How does a protein grip a surface that offers mostly small hydrocarbon side chains, proline rings and exposed backbone, with only a few charges? That is the problem posed by this site on a bacterial NRDE family protein, where loops, a strand and a helix meet. The binder is a nanobody. All structures here are computed, so read every effect on binding as a prediction, not a measurement.

Target sequence: MCLVLLAHQAVPGQPLVIAANRDEFHRRPTTAMHWWREPRVLAGRDEEAGGTWFAVAPDGAFAAVTNYREPEQRPSGGRSRGELPLLALTESAEDLGAHLRRHGKAYAGFNLLWGRPGAVHYASNRGVPPQPVNPGLHGLSNHLLDTPWPKVSRGLELLAASLPVADPESLCALLADRRPADHGELPDTGLSPEWERRLSPMFIVSPEYGTRATTILLADAEGGVTVLERRFDAEGRCIGETREALSPAAAKG

Starting nanobody: QVQLQESGGGLVQAGGSLRLSCAASGNIFQIISAGWYRQAPGKEREFVAGIFRGGKTSYADSVKGRFTISRDNAKNTVYLQMNSLKPEDTAVYYCAVLVRLYGNRGSFDFYWGQGTQVTVSS

This is the structural model for those sequences.
């Protein structure tokens, strides 16, 4: 929910690569990635709000949501951003678009990425209606898509240097970078400079708040999709991992 | 911006060889990776070969051992040497690159070429 690195139709032989870190308060209850019954998705569950931050449909389509960091804004009209990945995977494009126009103000600031190889889309209730994501490397943290926050710029450099992706584990190692940004490069979102620095690493380790999960999605040229979720304790130690392999989309047979 | 010009396509007998070239032009700071793809009539575009920084290469199973991708960084040119050609290799071949531009080194943008026809007769 705090960093998403995306290679969209930019890596020969690897049409979609996603590497993401979810940072959250350690006490926030979470269920590990599993197949939900309703809707039928592969996702972790945020047990406080009942939604998710990253979901994959049985056919390999994905959706992910990040917060837009604006700590001085009042809470919104009661809708949880964690429902958005579910809607992105279950609603038609037309119905999702209508929902975002009608109910966007009911959410706190968000970014939503969703789709499949060749058809990835982005929207934000901070001034970006649903639109295609161009082929290339993209990064998303807690501003808008491709805003060059230090963790986004560093993540894209590391991703570019690691291509072609050998395995999900190499991307997990990439996302384990704990180096804070230099003070002069910190974003100013209304948090104290100390908090901006604490949130600046790609992988956050702190007593109250830190990286809880890394999610990797790899699509191959044959339409196969691998999804890995690696989970971490408050000290940043791996405490579990879930891996799923999905068949090529049913429409291709 | 960036333009890719493929050349070297044409008509060849089965068992023959062709060498494709892809010249990249524009305000290119760095080519991160380059690839060749192909599209036969009525089919989706498919991956053929890729080359990455450090010289690592990747090939589709259908061309492995017959095709070789290479690059000349001084010329911003990518090559595909195609040997032991088969009628099944008949397609439009597209070059593609992932690049950084001088004007925006924080972005990694992907560009396609216009394509060049390869026809392998039996």
């Amino acid at each position: 929910m705090c960093l998403v690195l995306l290679a969209h139709q930019a890596v020969p032989g690897q049409p979609l690569v996603i590497a993401a870190n979810r940072d959250e308060f350690h006490r926030r209850p979470t269920t590990a990635m599993h197949w939900w019954r309703e809707p039928r998705v592969l996702a972790g569950r945020d047990e406080e709000a009942g939604g998710t931050w990253f979901a994959v449909a049985p056919d390999g389509a994905f959706a992910a949501v990040t917060n837009y960091r604006e700590p001085e804004q009042r809470p919104s009209g009661g809708r949880s951003r964690g429902e958005l990945p579910l809607l992105a995977l279950t609603e038609s494009a037309e119905d999702l678009g209508a929902h975002l126009r009608r109910h966007g103000k009911a959410y706190a600031g968000f970014n939503l990425l969703w789709g499949r190889p060749g058809a990835v889309h982005y929207a934000s209730n901070r001034g970006v209606p649903p639109q295609p994501v161009n082929p290339g490397l993209h990064g998303l943290s807690n501003h808008l898509l491709d805003t060059p926050w230090p963790k986004v710029s560093r993540g894209l450099e590391l991703l570019a240097a690691s291509l072609p992706v050998a395995d999900p584990e190499s991307l997990c190692a990439l996302l384990a970078d704990r180096r804070p940004a230099d003070h002069g490069e910190l974003p100013d979102t209304g948090l104290s400079p100390e908090w901006e620095r604490r949130l600046s690493p790609m992988f956050i380790v702190s007593p109250e708040y830190g990286t809880r999960a890394t999610t990797i999605l790899l699509a191959d040229a044959e339409g196969g999709v691998t999804v890995l979720e690696r989970r971490f304790d408050a000290e940043g130690r791996c405490i579990g991992e879930t891996r799923e392999a999905l068949s090529p989309a049913a429409a291709k047979g | 911006q960036v333009q890719l010009q493929e050349s070297g396509g044409g008509l060849v007998q089965a068992g023959g060889s062709l060498r494709l070239s892809c010249a990249a032009s524009g305000n290119i700071f760095q080519i991160i990776s380059a690839g060749w793809y192909r599209q036969a009539p009525g089919k989706e575009r498919e991956f053929v070969a890729g080359i990455f920084r450090g010289g690592k290469t990747s090939y589709a199973d259908s061309v492995k051992g017959r095709f070789t991708i290479s690059r000349d960084n001084a010329k911003n040119t990518v090559y595909l040497q195609m040997n032991s050609l088969k009628p099944e290799d008949t397609a439009v071949y597209y070059c593609a690159v992932l690049v950084r531009l001088y004007g925006n080194r924080g972005s990694f943008d992907f560009y396609w070429g216009q394509g060049t026809q390869v026809t392998v007769s039996s």

Numbering runs sequentially along each chain, not by an antibody scheme. Substitutions are always in the binder, and each variant is made from the running best, initially the starting nanobody.

Is the S33I, F108Y, F110V variant worse at binding than the starting design? No, it is predicted to be far better, and becomes the running best. In CDR1, serine reaches only target P12, while isoleucine also meets V11 and L163, plausibly filling out a hydrophobic patch. In CDR3, Y108 keeps the backbone hydrogen bond to target L137 and the packing against L137, L156 and A160, but leaves E157. The smaller V110 gives up target Q9 and retains A10 and P135. The credit cannot be divided among them.

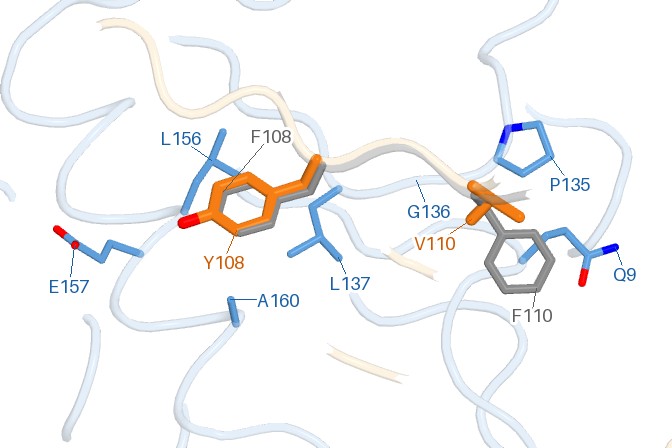
F108Y and F110V near target P135, L137, L156 and A160, with old side chains gray, new ones orange and target residues blue. Here and below, any dashes link polar atoms that lie close in one sampled model; the description keeps to bonds found in a majority of the models.

Do F52Y, G106I and Y108R make the nanobody bind better? No, predicted binding is far worse. In CDR2, Y52 gains a hydrogen bond to the target's P12 backbone but loses V11 and L163. I106 reaches target D146, P148, S153 and L156, where glycine only grazes L156. R108 still holds target L137 but abandons L156 and A160. Lost hydrophobic packing may outweigh the additions.

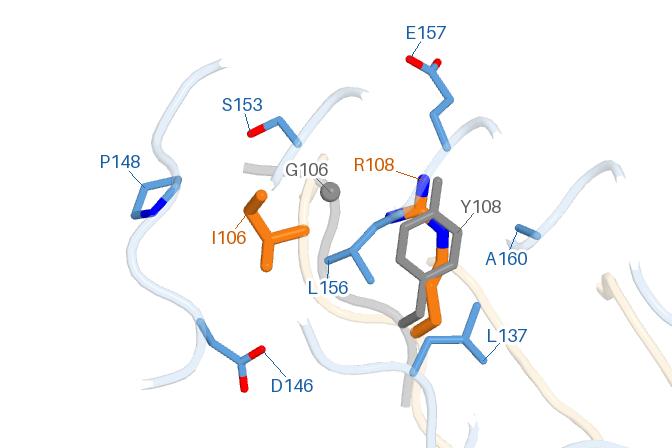
Y108R and G106I beside target L137, P148, L156 and A160.

Would I regret ordering G106P with D109P? No, predicted binding improves, and this becomes the running best. Proline at CDR3 position 106 rests against target P148, S153 and L156, supplying surface that glycine lacks. P109, like the aspartate before it, only brushes the target around P135. Either proline might also help by stiffening the loop.

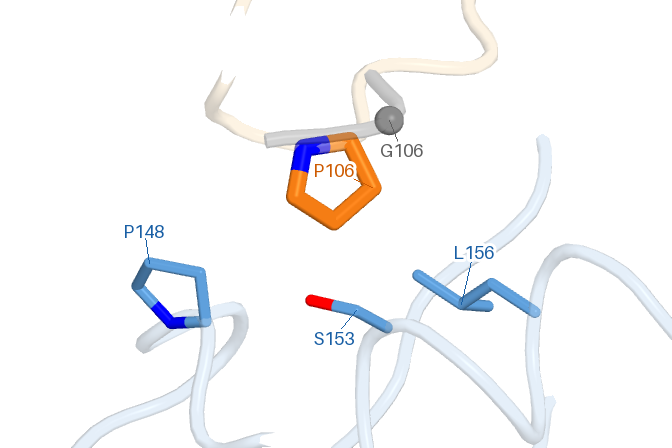
G106P beside target P148, S153 and L156.

Does combining I32P, F52E and P106M favour binding or disfavour it? It strongly disfavours it in the model, and the nanobody sits differently. CDR1 position 32 loses target A160, position 52 loses P12 and P164, and M106 merely skims E157 in place of proline's contacts. Glutamate seems a poor partner for proline rings, though any of the substitutions could drive the move.

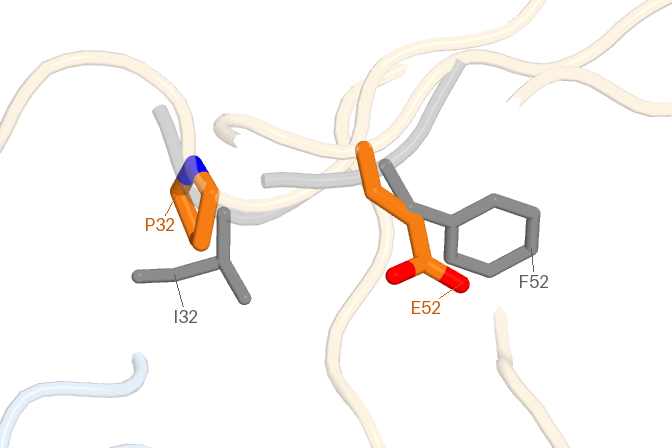
F52E and I32P, with the old binder laid onto the new pose and no target residue near enough to draw.

Do I33N and R100Y strengthen the nanobody's hold? No, it is predicted to be far weaker, with no reliable placement on the target. Asparagine puts a polar amide where isoleucine meets target V11, P12 and L163, and tyrosine cannot reproduce the salt bridge from CDR3's R100 to target E157. Either loss could matter.

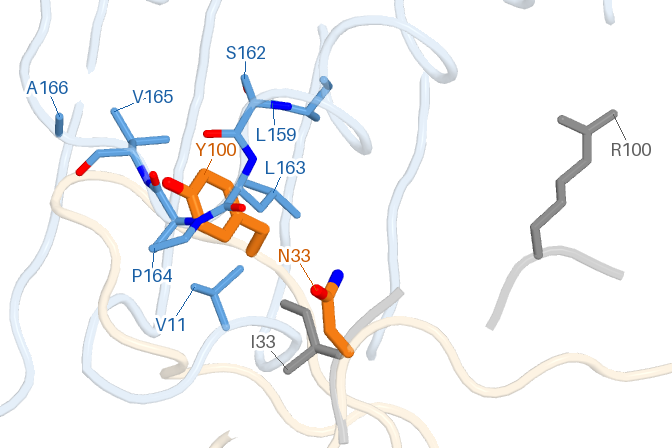
I33N and R100Y laid onto the earlier pose, with target V11, L163 and P164.

Is the R53L, P106N variant worse than the running best? No, the predictions are about equal, so the running best stays. In CDR2, L53 only brushes target A161, which arginine rests against. N106 hydrogen-bonds to target S153 and the backbone of D146 and T147, while keeping P148 and L156. Meanwhile binder R105 loses its hydrogen bond to the D146 backbone and its contact with P148, so gains and losses may cancel.

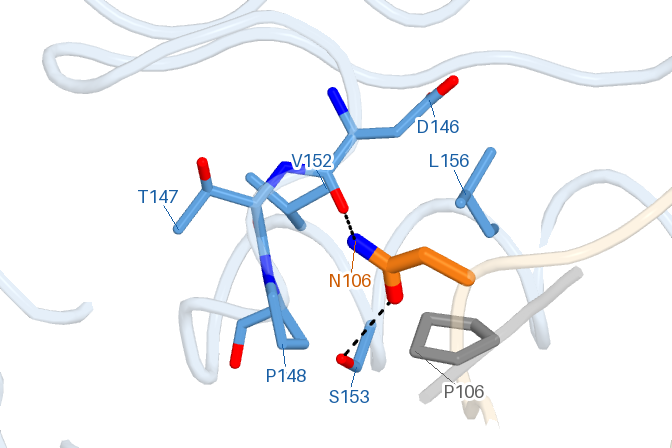
P106N beside target D146, T147, P148 and S153.

Do R100Y, P109I and V110F improve binding? No, the model has it binding worse. Y100 finds no stable partner once the salt bridge to target E157 is gone. I109 remains peripheral, and F110 keeps valine's contacts with target A10 and P135, including a backbone hydrogen bond to P135. Binder R105 and P106 also lose target P148 and S153, respectively. The missing charge pair is a likely cause, though untested alone.

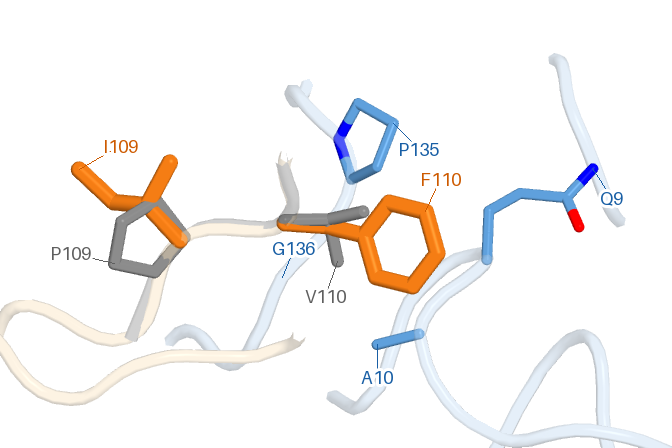
V110F and P109I beside target Q9, A10, P135 and G136.

Is F52P with K56S and L98F an order I would regret? Probably, since predicted binding is far worse and no convincing pose emerges. The substitutions remove CDR2's aromatic ring from target P12 and P164, shorten the lysine lying against P164, and enlarge the CDR3 leucine that meets A10, G136 and L137. Crowding and lost coverage are both plausible.

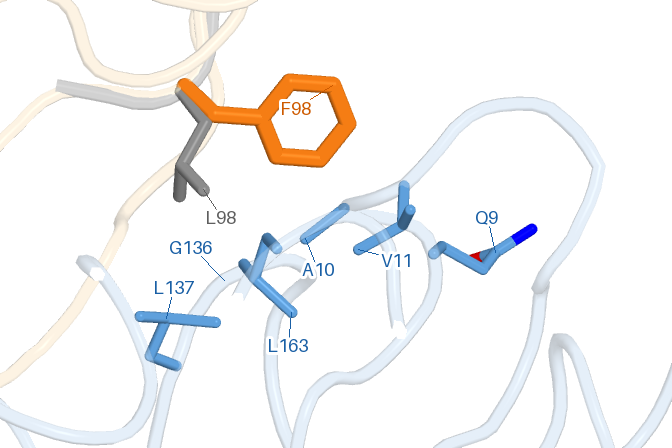
L98F laid onto the earlier pose, near target A10, G136 and L137.

Does pairing F52L with L98F favour binding? It is predicted to disfavour it heavily, again without a trustworthy pose. Binder K56 is intact here, so its loss is not needed for such a drop. Leucine may cover target P12 and P164 less well than a ring, or F98 may be too bulky beside A10 and L137. With L98F in both variants, these explanations remain entangled.

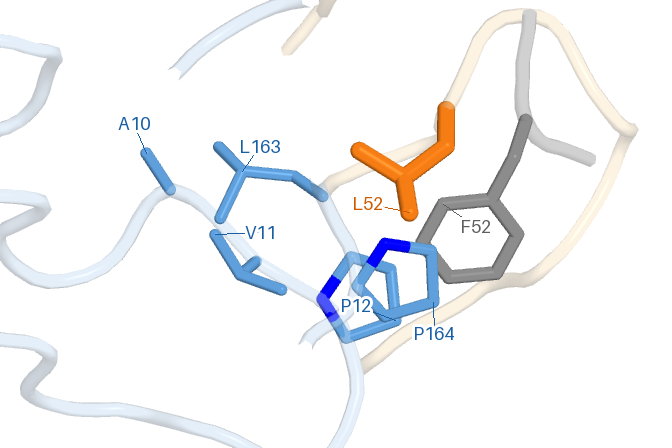
F52L near target P12, L163 and P164.

Do Q30R and P106V tighten the grip? No, predicted binding stays roughly where it was, and neither is kept. CDR1 position 30 makes no lasting contact with either side chain. V106 retains proline's partners and adds target D146 and V152, but binder R105 lets go of D146 and P148. This looks like another trade between neighbours.

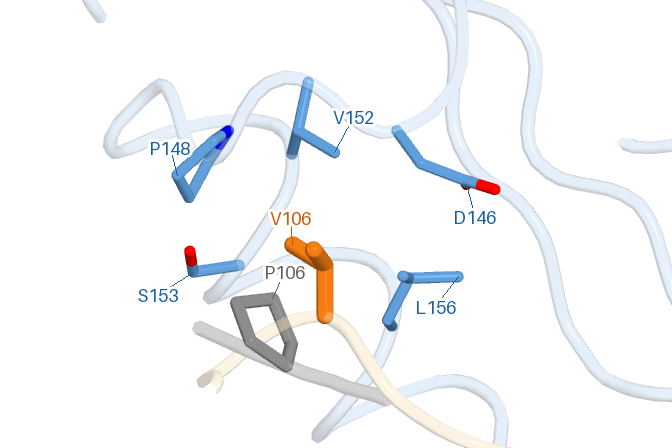
P106V beside target D146, P148, V152, S153 and L156.

Is the F29R, I33T, K56T variant a poorer binder than the running best? Yes, it is predicted to be worse. CDR1 position 29 stays out of steady contact, and T56 still meets target P164. T33 keeps target P12 and hydrogen-bonds to the A10 backbone, but surrenders V11 and L163. Although binder F47 and F52 pick up target G13 and V11, respectively, the new interactions apparently do not replace isoleucine's packing.

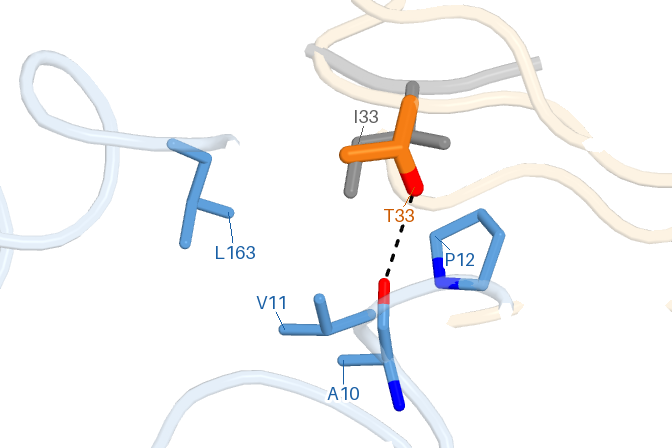
I33T beside target A10, V11, P12 and L163.

Do I32G, I33V and Y108H make for better binding? No, the prediction is far worse, and the pose is uncertain. Glycine removes the side chain touching target A160, valine offers less to V11, P12 and L163, and histidine brings a smaller, more polar ring to L137 and L156. Together they probably strip away too much hydrophobic surface.

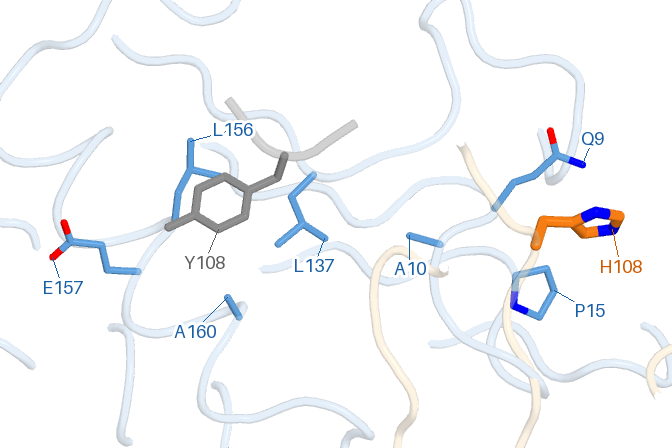
Y108H laid onto the earlier pose, near target L137, L156 and A160.

Would I regret ordering I33K with Y108D? Probably, as modelled binding falls sharply and no dependable pose remains. Both introduce charge at hydrophobic contacts, lysine by target V11 and L163, aspartate by L137 and L156. Shedding water there should be costly, and target E157 may also repel the aspartate.

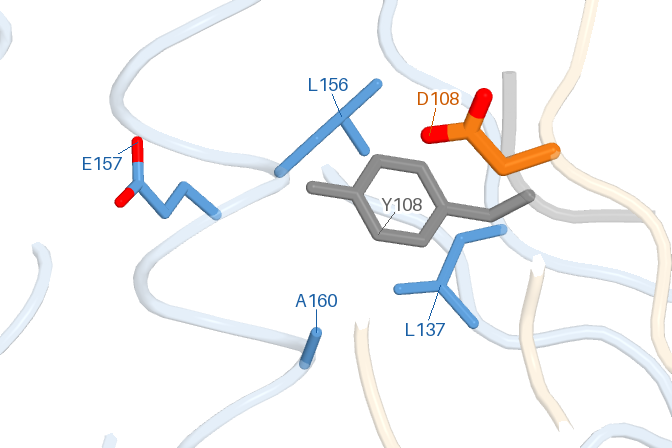
Y108D near target L137, L156, E157 and A160.

Are L98W, R100N and Y108R favourable or unfavourable together? Strongly unfavourable, the model suggests, with no credible placement. Tryptophan may overfill leucine's space by target A10 and L137, asparagine cannot form the salt bridge to E157, and arginine replaces the ring against L156 and A160. Moving a positive charge from 100 to 108 offers no evident rescue.

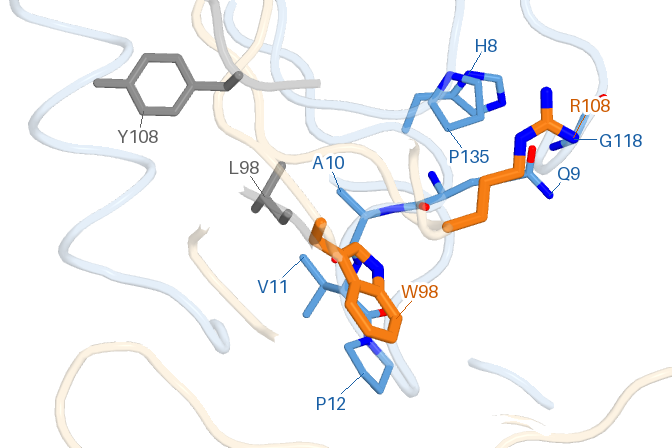
Y108R and L98W laid onto the earlier pose, near target Q9, A10, V11 and P135.

Do P106V and Y108F strengthen the hold? No, predicted binding is about level, and the running best stands. V106 again adds target D146 and V152 as binder R105 disengages. F108 preserves tyrosine's packing and its backbone bond to target L137. The hydroxyl therefore seems dispensable, hinting that the first variant's gain comes from I33, V110 or both.

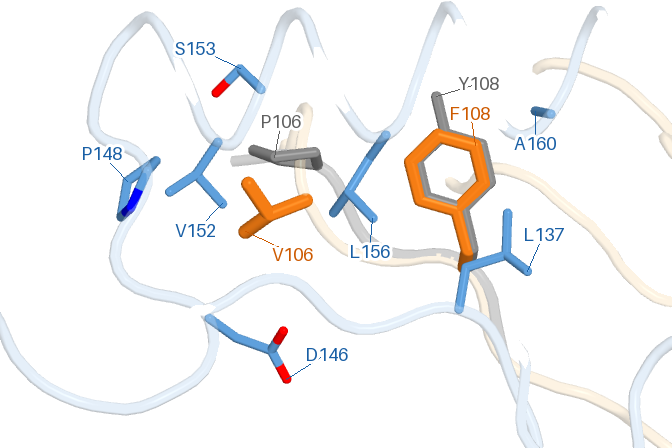
Y108F and P106V beside target L137, P148, V152 and L156.

Is the I32M, K56H, Y108V variant worse than the running best? Yes, far worse by prediction, and the pose shifts. M32 and H56 only graze target A160 and P164, respectively. V108 holds target L137 but no longer reaches L156 or A160, while binder I33 loses V11 and R105 loses D146 and P148. Being hydrophobic may not suffice at 108 without length.

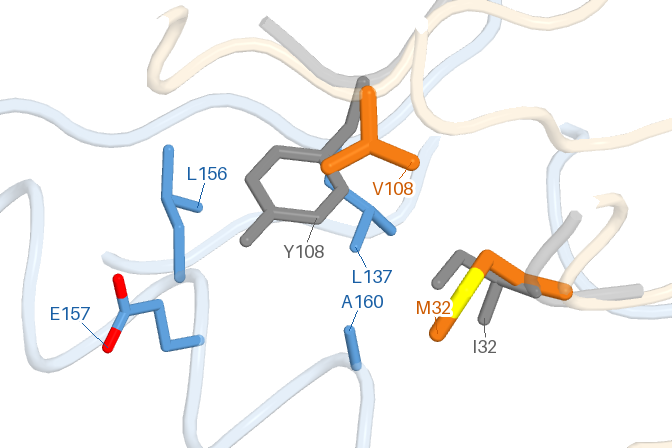
Y108V and I32M near target L137, L156 and A160.

Do F52W and Y108M make the nanobody bind better? No, computed binding stays about the same, and neither is kept. W52 covers target P12 and P164 and adds L163. M108 keeps the backbone bond and spans target L137, L156, E157 and A160, suggesting that reach matters more than aromaticity there. Binder P106 and S107 gain target D146 as R105 releases it.

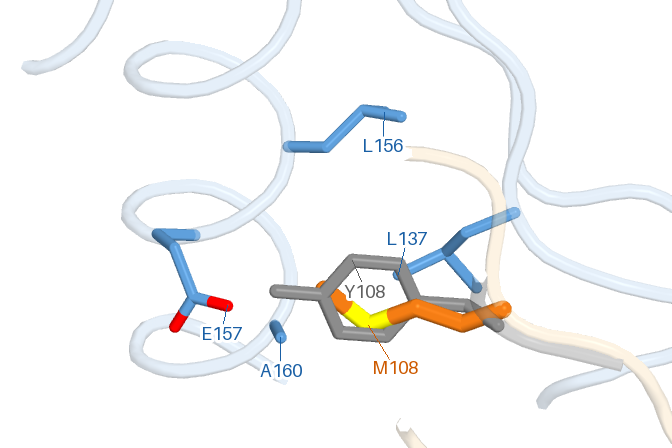
Y108M beside target L137, L156, E157 and A160.

The best design overall carries S33I, G106P, F108Y, D109P and F110V, and is predicted to bind far better than the start, with a confidently modelled interface.

Final sequence: QVQLQESGGGLVQAGGSLRLSCAASGNIFQIIIAGWYRQAPGKEREFVAGIFRGGKTSYADSVKGRFTISRDNAKNTVYLQMNSLKPEDTAVYYCAVLVRLYGNRPSYPVYWGQGTQVTVSS

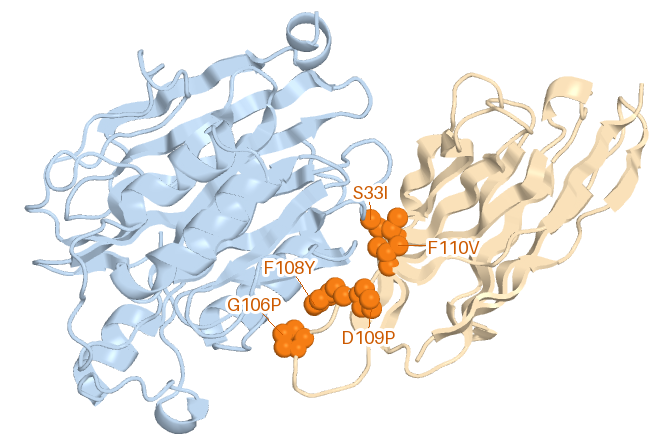
The whole final complex, target pale blue and binder pale orange, with side chains that differ from the start as orange spheres.

What does this target want? Because the substitutions come in groups, each preference is an inference. The predictions favour isoleucine at binder position 33 against target V11, P12 and L163, and phenylalanine or tryptophan at 52 over P12 and P164. Position 108 pairs its backbone with target L137 and suits a long hydrophobic side chain, such as tyrosine, phenylalanine or methionine, that reaches L156 and A160. They also favour keeping binder I32 against target A160, L98 by A10 and L137, R100 opposite E157, and V110 along P135. Position 106 is more forgiving, accepting proline, valine or asparagine near target P148 and L156.

The predictions argue against charged or small polar residues at 33 and 108, glutamate or proline at 52, bulky rings at 98, and removing the charge at 100. Here, a new hydrogen bond does not appear to repay lost hydrophobic packing.